# A minibinder at the surface of 5-hydroxyisourate hydrolase

A tyrosine in the C-terminal tail of 5-hydroxyisourate hydrolase offers a binder both a broad aromatic ring and a hydroxyl group. Here a 72-residue minibinder meets that tyrosine, together with neighbouring strands and loops of the target. All structures and binding outcomes described are computed predictions, without experimental support.

Target sequence: MTTLSTHVLDAVRGVPAAGIAVTLLDPTGTEAVVARTDADGRITGFGADLAPATYRLRFDTGAYFADRGLETFYPEVTITFTVTDTPHLHVPLLLSPFAYSTYRGS

Starting binder sequence: SLIERVLKLLKDMADDEPNGTAEVKRLGENRYQVIVYIDDPRSNTYDVVPINVTEVDGEISFPTTARRYRRQ

Modelled complex:
């Protein structure tokens, strides 16, 4: 069983991306958990332990930038990732309106 | 400045991971690298994630390539 966290950085403003809605999708594609990043741009847990499978995190990047008066190429960002037998997995998002990056954290 | 704030956030993000640390290197004017080291003690390996941080015309970008190494 694996716990999951994320952290979103707003690279255009140079601040954590606070208040962004993030949805965890289970292996069947069903919305399992919806959470929002805190003042530090973090979701430290999604309220569930994950069995090994393929999951998706969907970030509501469109709403985030629209609330800030910015256009974006990304109405949403979805990151598909695999869960294996590790105690924790971190899936961060480095976000700009027209580019993003992620990496596998731990 | 914008690039300084982004570099600090990236370093703090990596340092806050349970098995992560990071260092920041300056590569040139408006060009930096945040190198994230992620230990995997179960496999006696670690990942090196160099995150290039550049600023051009007020915009930040992050080309990234990860590599895996075995600890000595």
């Amino acid at each position: 069983m694996t716990t999951l966290s994320t952290h979103v950085l707003d690279a255009v403003r140079g601040v954590p991306a606070a208040g962004i809605a993030v949805t965890l999708l289970d292996p069947t594609g069903t919305e399992a958990v919806v959470a929002r990043t805190d003042a530090d741009g973090r979701i430290t847990g999604f309220g569930a332990d994950l069995a090994p499978a393929t999951y998706r995190l969907r970030f509501d990047t469109g709403a985030y930038f629209a609330d800030r008066g910015l256009e974006t190429f990304y109405p949403e960002v979805t990151i598909t990732f695999t869960v294996t037998d590790t105690p924790h997995l971190h899936v961060p998002l480095l976000l700009s309106p027209f580019a993003y990056s992620t990496y596998r954290g731990s | 400045s914008l690039i300084e704030r982004v570099l600090k956030l990236l370093k703090d993000m990596a340092d806050d991971e349970p098995n992560g640390t990071a260092e920041v290197k300056r590569l040139g004017e408006n060009r930096y690298q945040v190198i994230v080291y992620i230990d995997d003690p179960r496999s006696n390996t670690y990942d090196v994630v160099p995150i290039n941080v550049t600023e051009v015309d007020g915009e930040i970008s992050f080309p990234t390539t990860a590599r895996r190494y075995r600890r000595q």

The binder's first helix runs from target R13, past the hydrophobic target residues L9 and L94, to target R42. The following loop reaches the target's tail, while binder V36, I38, V49 and I51 gather around the tyrosine, Y103. Each candidate makes one substitution in the running best, initially the starting binder, and only improvements are carried forward.

## The surface around target L94 and Y103

A14E leaves the design a far weaker predicted binder. The alanine, in the first helix, only grazes target Y103, and with glutamate no reliable binding arrangement emerges. The position probably lacks room for a long side chain, especially one whose charge needs water.

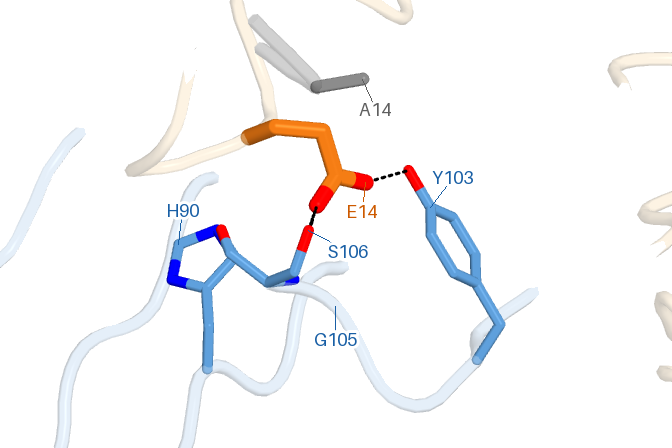
A14E beside target H90, Y103, G105 and S106, with the old side chain gray, the new one orange and target residues blue. Dashes in these pictures mark polar contacts in a single prediction; the discussion ignores those that don't recur across predictions.

With F62L, the complex is expected to be more stable. The loop phenylalanine rests against target A11 and L94. Leucine gives up A11, keeps L94 and makes a backbone hydrogen bond to target S101, while binder T64 gains contact with target Y103. The smaller side chain may let the loop settle closer. This candidate becomes the running best.

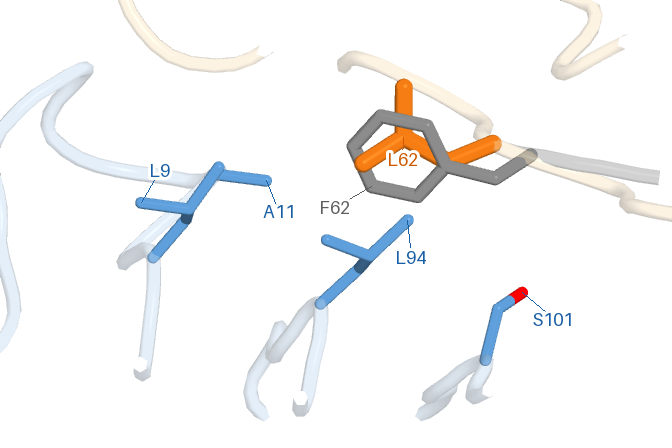
F62L with target L9, A11, L94 and S101.

Against the target, V49L makes for a worse binder in the prediction. Either residue touches target Y103 from the third strand, but with leucine, binder I51 and T64 lose that ring and binder R5 loses its hydrogen bond to the backbone of target G14. The longer side chain seems to disturb its neighbours' fit.

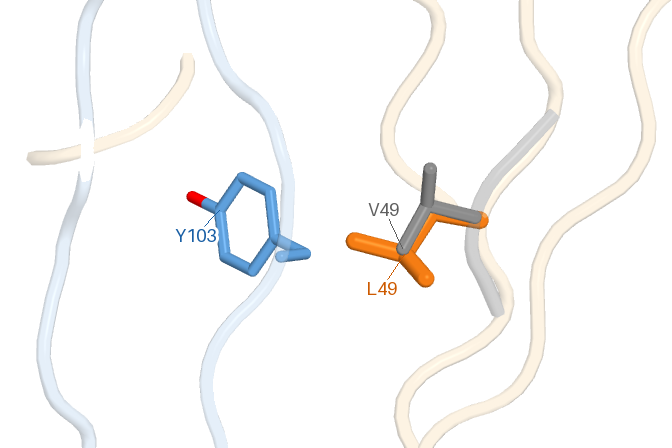
V49L beside target Y103.

For T64V, the predicted call is better. Valine replaces the loop threonine's hydroxyl with a methyl group, keeping target Y103 and adding target S101. A nonpolar group of similar size plausibly suits the ring, even though binder M13 loses contact with target L9, P92 and Y103. T64V joins F62L in the running best.

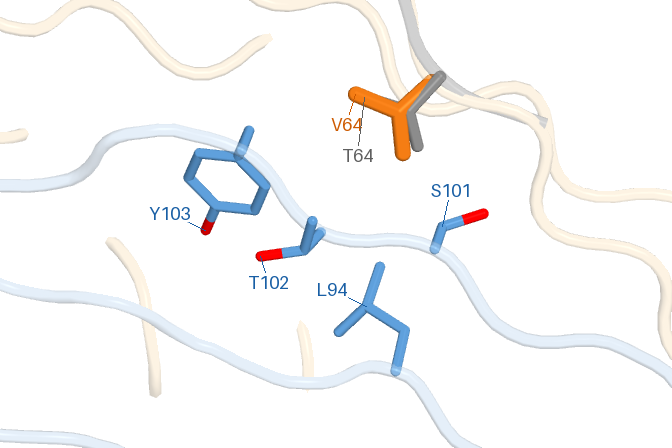
T64V with target L94, S101, T102 and Y103.

## The rim of the site and the target's tail

N19T leaves a binder predicted to be much weaker. The asparagine, in the loop after the first helix, merely brushes target S106, yet the threonine variant cannot be placed with confidence. So light a contact does not explain the loss; asparagine may support a turn that β-branched threonine adopts poorly.

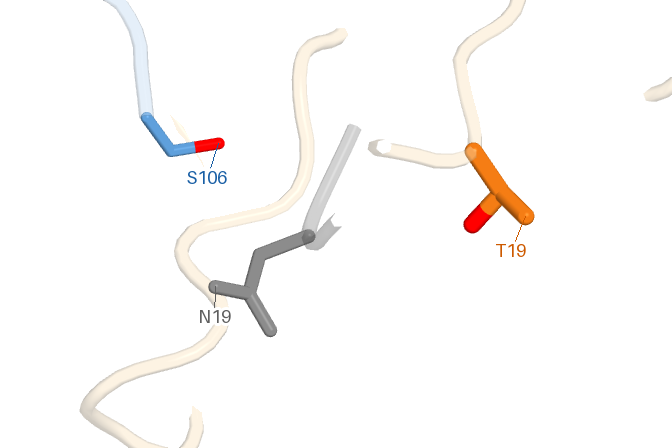
N19T laid onto the earlier design's pose, near target S106.

If the binder acquires L2Y, the modelled complex is far less stable. At the start of the helix, leucine lies against target R13. Tyrosine retains that contact, reaches target V12 and hydrogen-bonds to the backbone of target A11 and V12, while binder R5 stops resting on target G14. The ring's bulk may cost more than the new bonds repay.

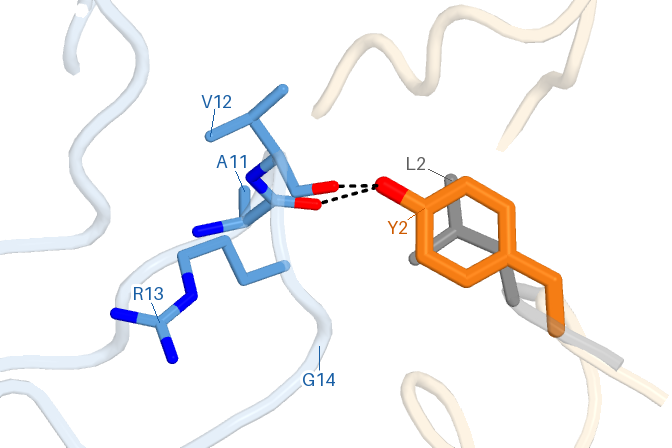
L2Y with target A11, V12, R13 and G14.

V64Y makes for a far worse predicted binder. Like valine, tyrosine meets target S101 and Y103, and it adds contact with target T102 and hydrogen bonds to the backbone of T102 and Y103. Binder V6 and M13 also gain contacts, but binder I51 parts from target L94. One interpretation is that the large ring wedges this hydrophobic patch apart.

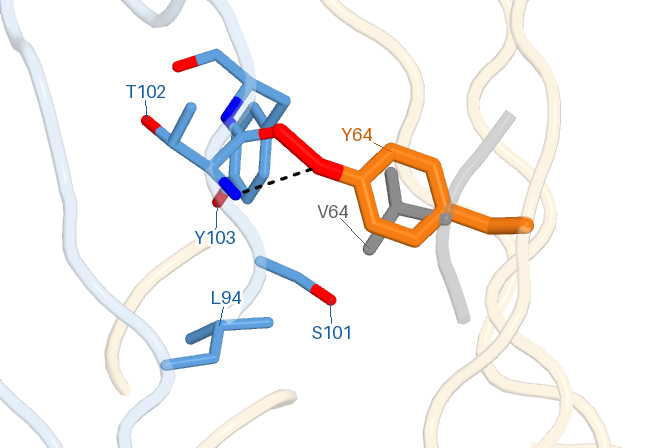
V64Y with target L94, S101, T102 and Y103.

For D16L, the computed verdict is far worse. Aspartate, at the end of the helix, lies against target R42 and forms a salt bridge with it. Leucine cannot pair with the arginine's positive charge, and no dependable complex is found, suggesting that this pairing helps locate the helix.

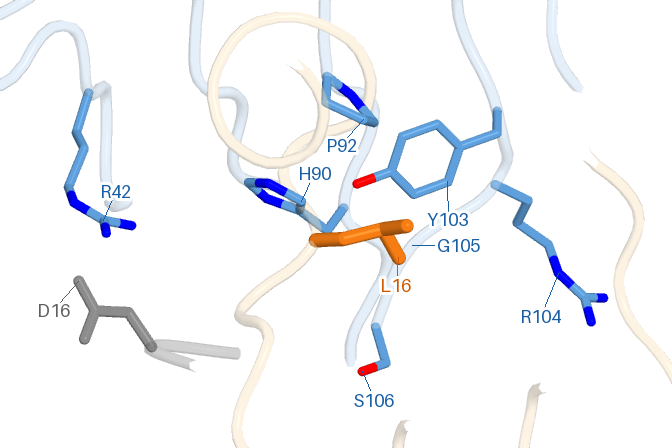
D16L laid onto the earlier design's pose, among target residues including R42, H90, P92 and Y103.

## The first helix and its following loop

R5K leaves the design an about equally good binder, as modelled. The helix arginine touches target G14 and hydrogen-bonds to the backbone of target R13. Lysine keeps only the G14 contact, while binder M13 gains target P92 and Y103. The hydrogen bond appears dispensable when a flexible, positive side chain remains. The running best retains R5.

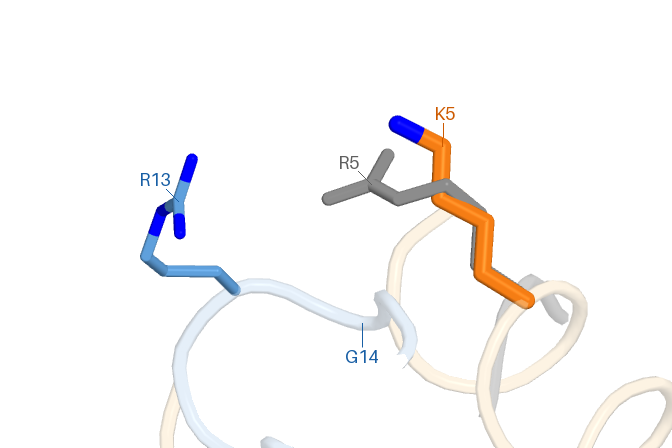
R5K beside target R13 and G14.

With L9Y in the binder's helix, the complex is predicted to be less stable. Leucine covers target L9, G14, V15 and P16. Tyrosine trades G14 for target H7, hydrogen-bonding to that histidine and to the backbone of target V8 and D40. Accommodating the ring and stripping water from its hydroxyl may outweigh those bonds.

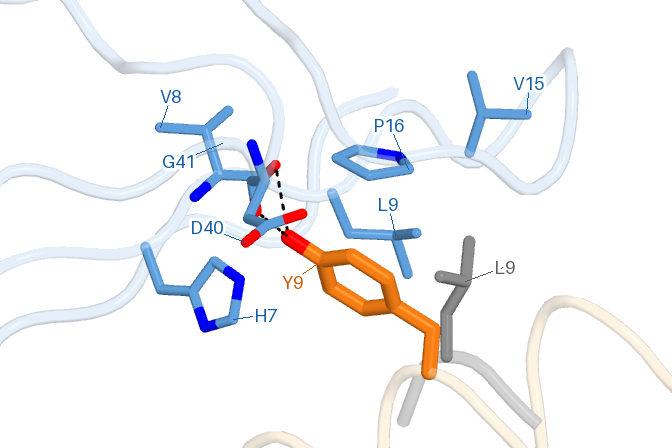
Binder L9Y among target residues including H7, V8, L9, V15, P16 and D40.

E17D makes for an essentially unchanged binder in the prediction. The loop glutamate touches target H90 and hydrogen-bonds to the backbone of target S106. The shorter aspartate loses H90 but keeps the bond and lies against S106, apparently an even exchange. It is not carried forward.

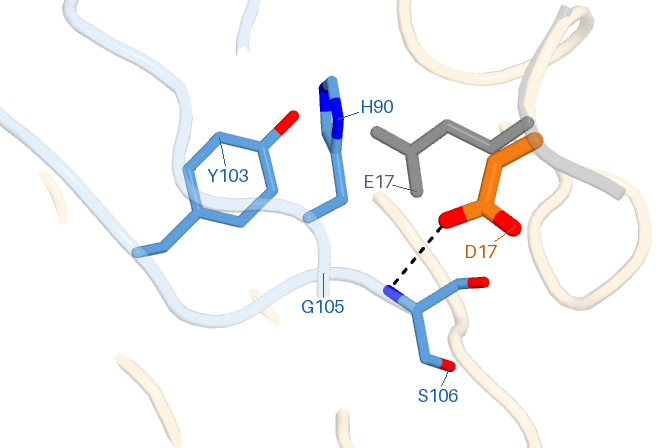
E17D with target H90, Y103, G105 and S106.

For E17I, the predicted call is no real difference. Isoleucine gives up the H90 contact and the hydrogen bond, resting instead on target G105 and S106. Binder P18 gains target H88, and binder I38 loses target Y103. Position 17 therefore seems to need neither charge nor that bond, and glutamate stays.

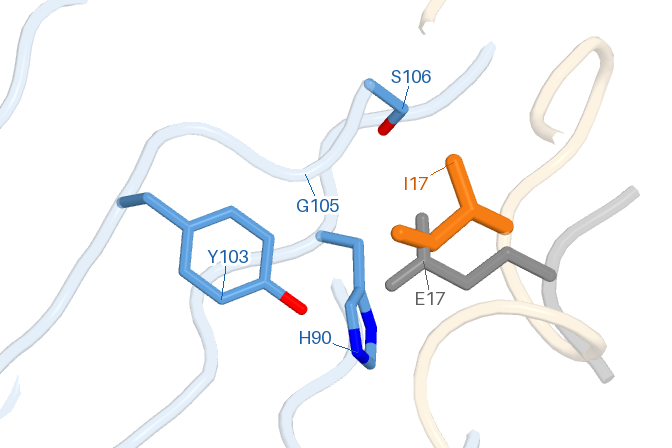
E17I with target H90, Y103, G105 and S106.

L9N leaves the binder's predicted strength about the same. Of leucine's partners, asparagine still rests on target P16, and it hydrogen-bonds to the backbone of target G14. Binder M13 gains target L9, and binder P18 gains target H88. Together with L9Y, this suggests that the position tolerates polarity more readily than bulk. Leucine is retained.

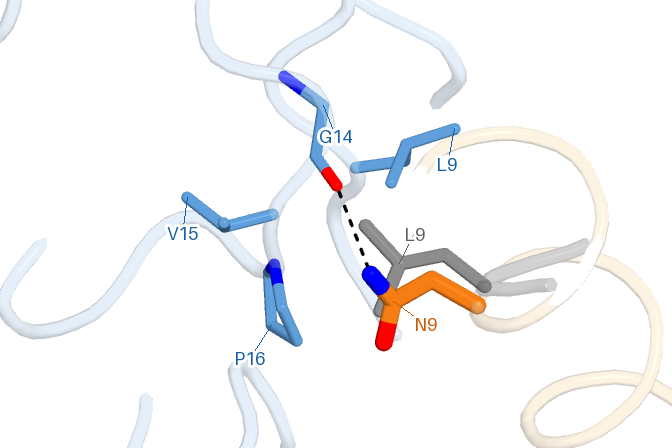
Binder L9N with target L9, G14, V15 and P16.

If the binder takes on R5H, the complex is expected to be less stable. Histidine keeps target G14 and loses the bond to target R13, just as lysine does, with the same gains at binder M13. Contacts therefore do not explain the difference between them; histidine's shorter reach, rigidity or mostly neutral state might.

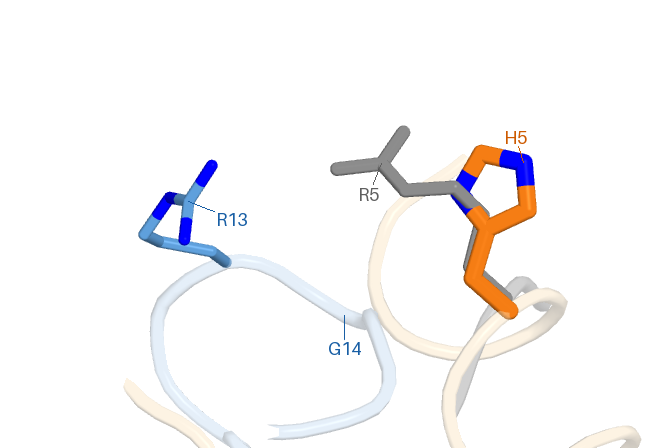
R5H beside target R13 and G14.

Against the target, R5W makes for a much worse predicted binder. Where arginine meets target R13 and G14, tryptophan yields no trustworthy placement of the binder at all. The series at position 5 points to a preference for slender, positive side chains over rings.

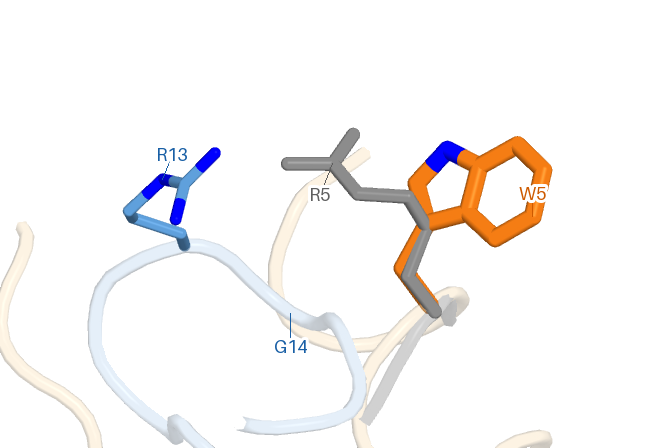
R5W beside target R13 and G14.

For L2P, the modelled verdict is far worse. Proline loses leucine's contact with target R13 and only skims target V12 and G14, although binder V6 and M13 gain contacts. It may also alter the start of the helix. Since tyrosine fares badly too, leucine's size and shape seem to matter.

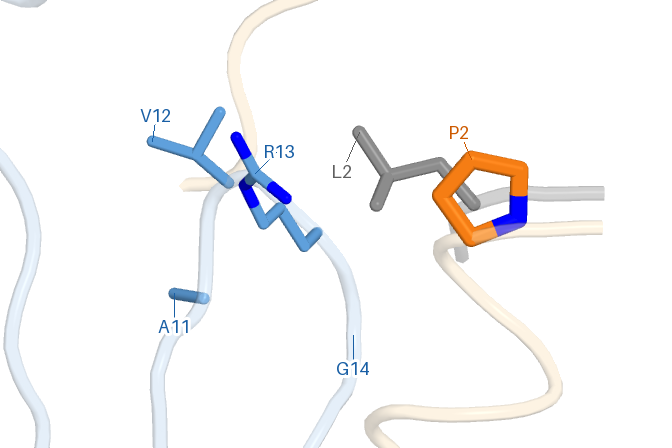
L2P with target A11, V12, R13 and G14.

M13S leaves a binder expected to be far weaker. Methionine extends from the helix to target H7 and L94, whereas the serine variant has no convincing bound position. A short, polar side chain probably leaves a gap in the middle of the interface.

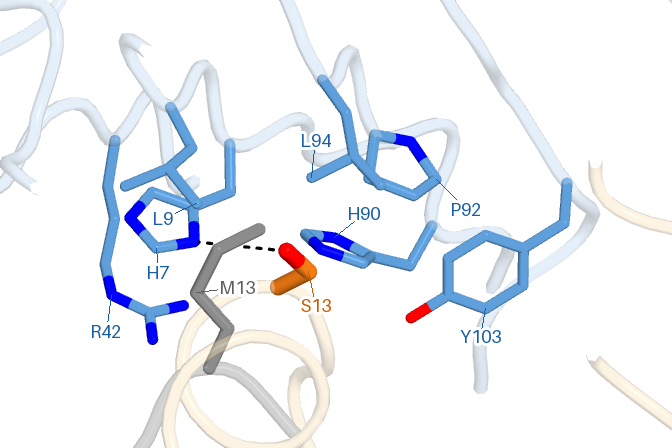
M13S among target residues including H7, L9, P92, L94 and Y103.

## The second strand and the end of the helix

With V36I, the computed complex is far more stable. Both residues make only glancing contact with target Y103 from the second strand, so direct contact does not explain the gain. Elsewhere, binder M13 reaches target P92, and binder D16 touches and hydrogen-bonds to target H7, while binder E17 loses target H90 and binder I38 loses Y103. The extra carbon may adjust how the helix sits on the binder's own sheet. V36I enters the running best.

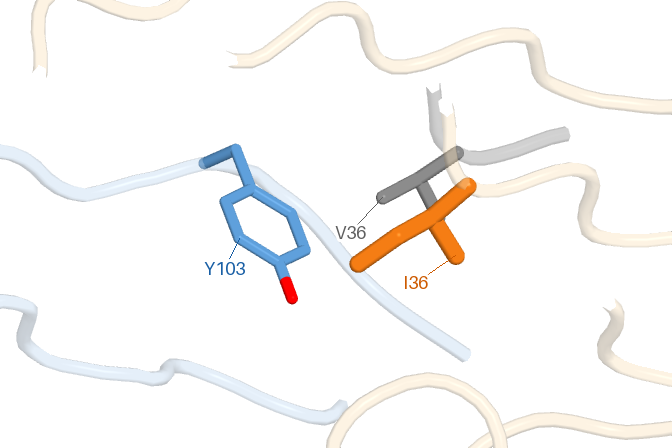
V36I beside target Y103.

D15E makes for a far worse binder in the prediction. The helix aspartate only grazes target R42, and glutamate finds no lasting partner on the target. Neighbouring binder D16 loses target H7, hydrogen bond included, and target H90. Binder E17 gains H90, and binder I36 and I38 gain target Y103, but these contacts apparently cannot offset the disturbance at D16.

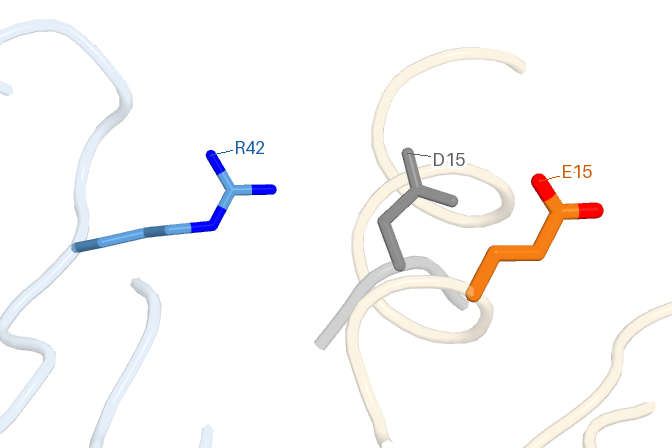
D15E beside target R42.

## The whole interface

The best design overall carries V36I, F62L and T64V. It is predicted to bind far better than the starting binder, and its interface is modelled with confidence.

Final binder sequence: SLIERVLKLLKDMADDEPNGTAEVKRLGENRYQVIIYIDDPRSNTYDVVPINVTEVDGEISLPVTARRYRRQ

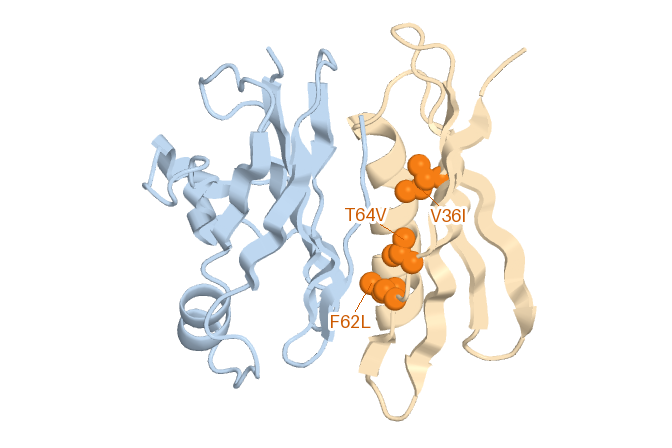
The final complex, with the target pale blue, the binder pale orange and side chains that differ from the start shown as orange spheres.

Along the binder's helix, the predictions favor leucine at position 2 against target R13, arginine or lysine at 5 beside target G14, methionine at 13 over target P92 and L94, and aspartate at 16 between target R42 and H7. Around target L94, S101 and Y103, they favor closely sized aliphatic side chains: valine at binder positions 49 and 64, leucine at 62 and isoleucine at 36. Binder position 9 accepts leucine or asparagine, and 17 accepts glutamate, aspartate or isoleucine.

The predictions disfavor the aromatic residues tried at binder positions 2, 5, 9 and 64, even where these add hydrogen bonds, as well as proline at 2, serine at 13 and leucine at 16 or 49. They also favor keeping binder A14, D15 and N19, where the substitutions tried are very costly although the original residues hardly meet the target.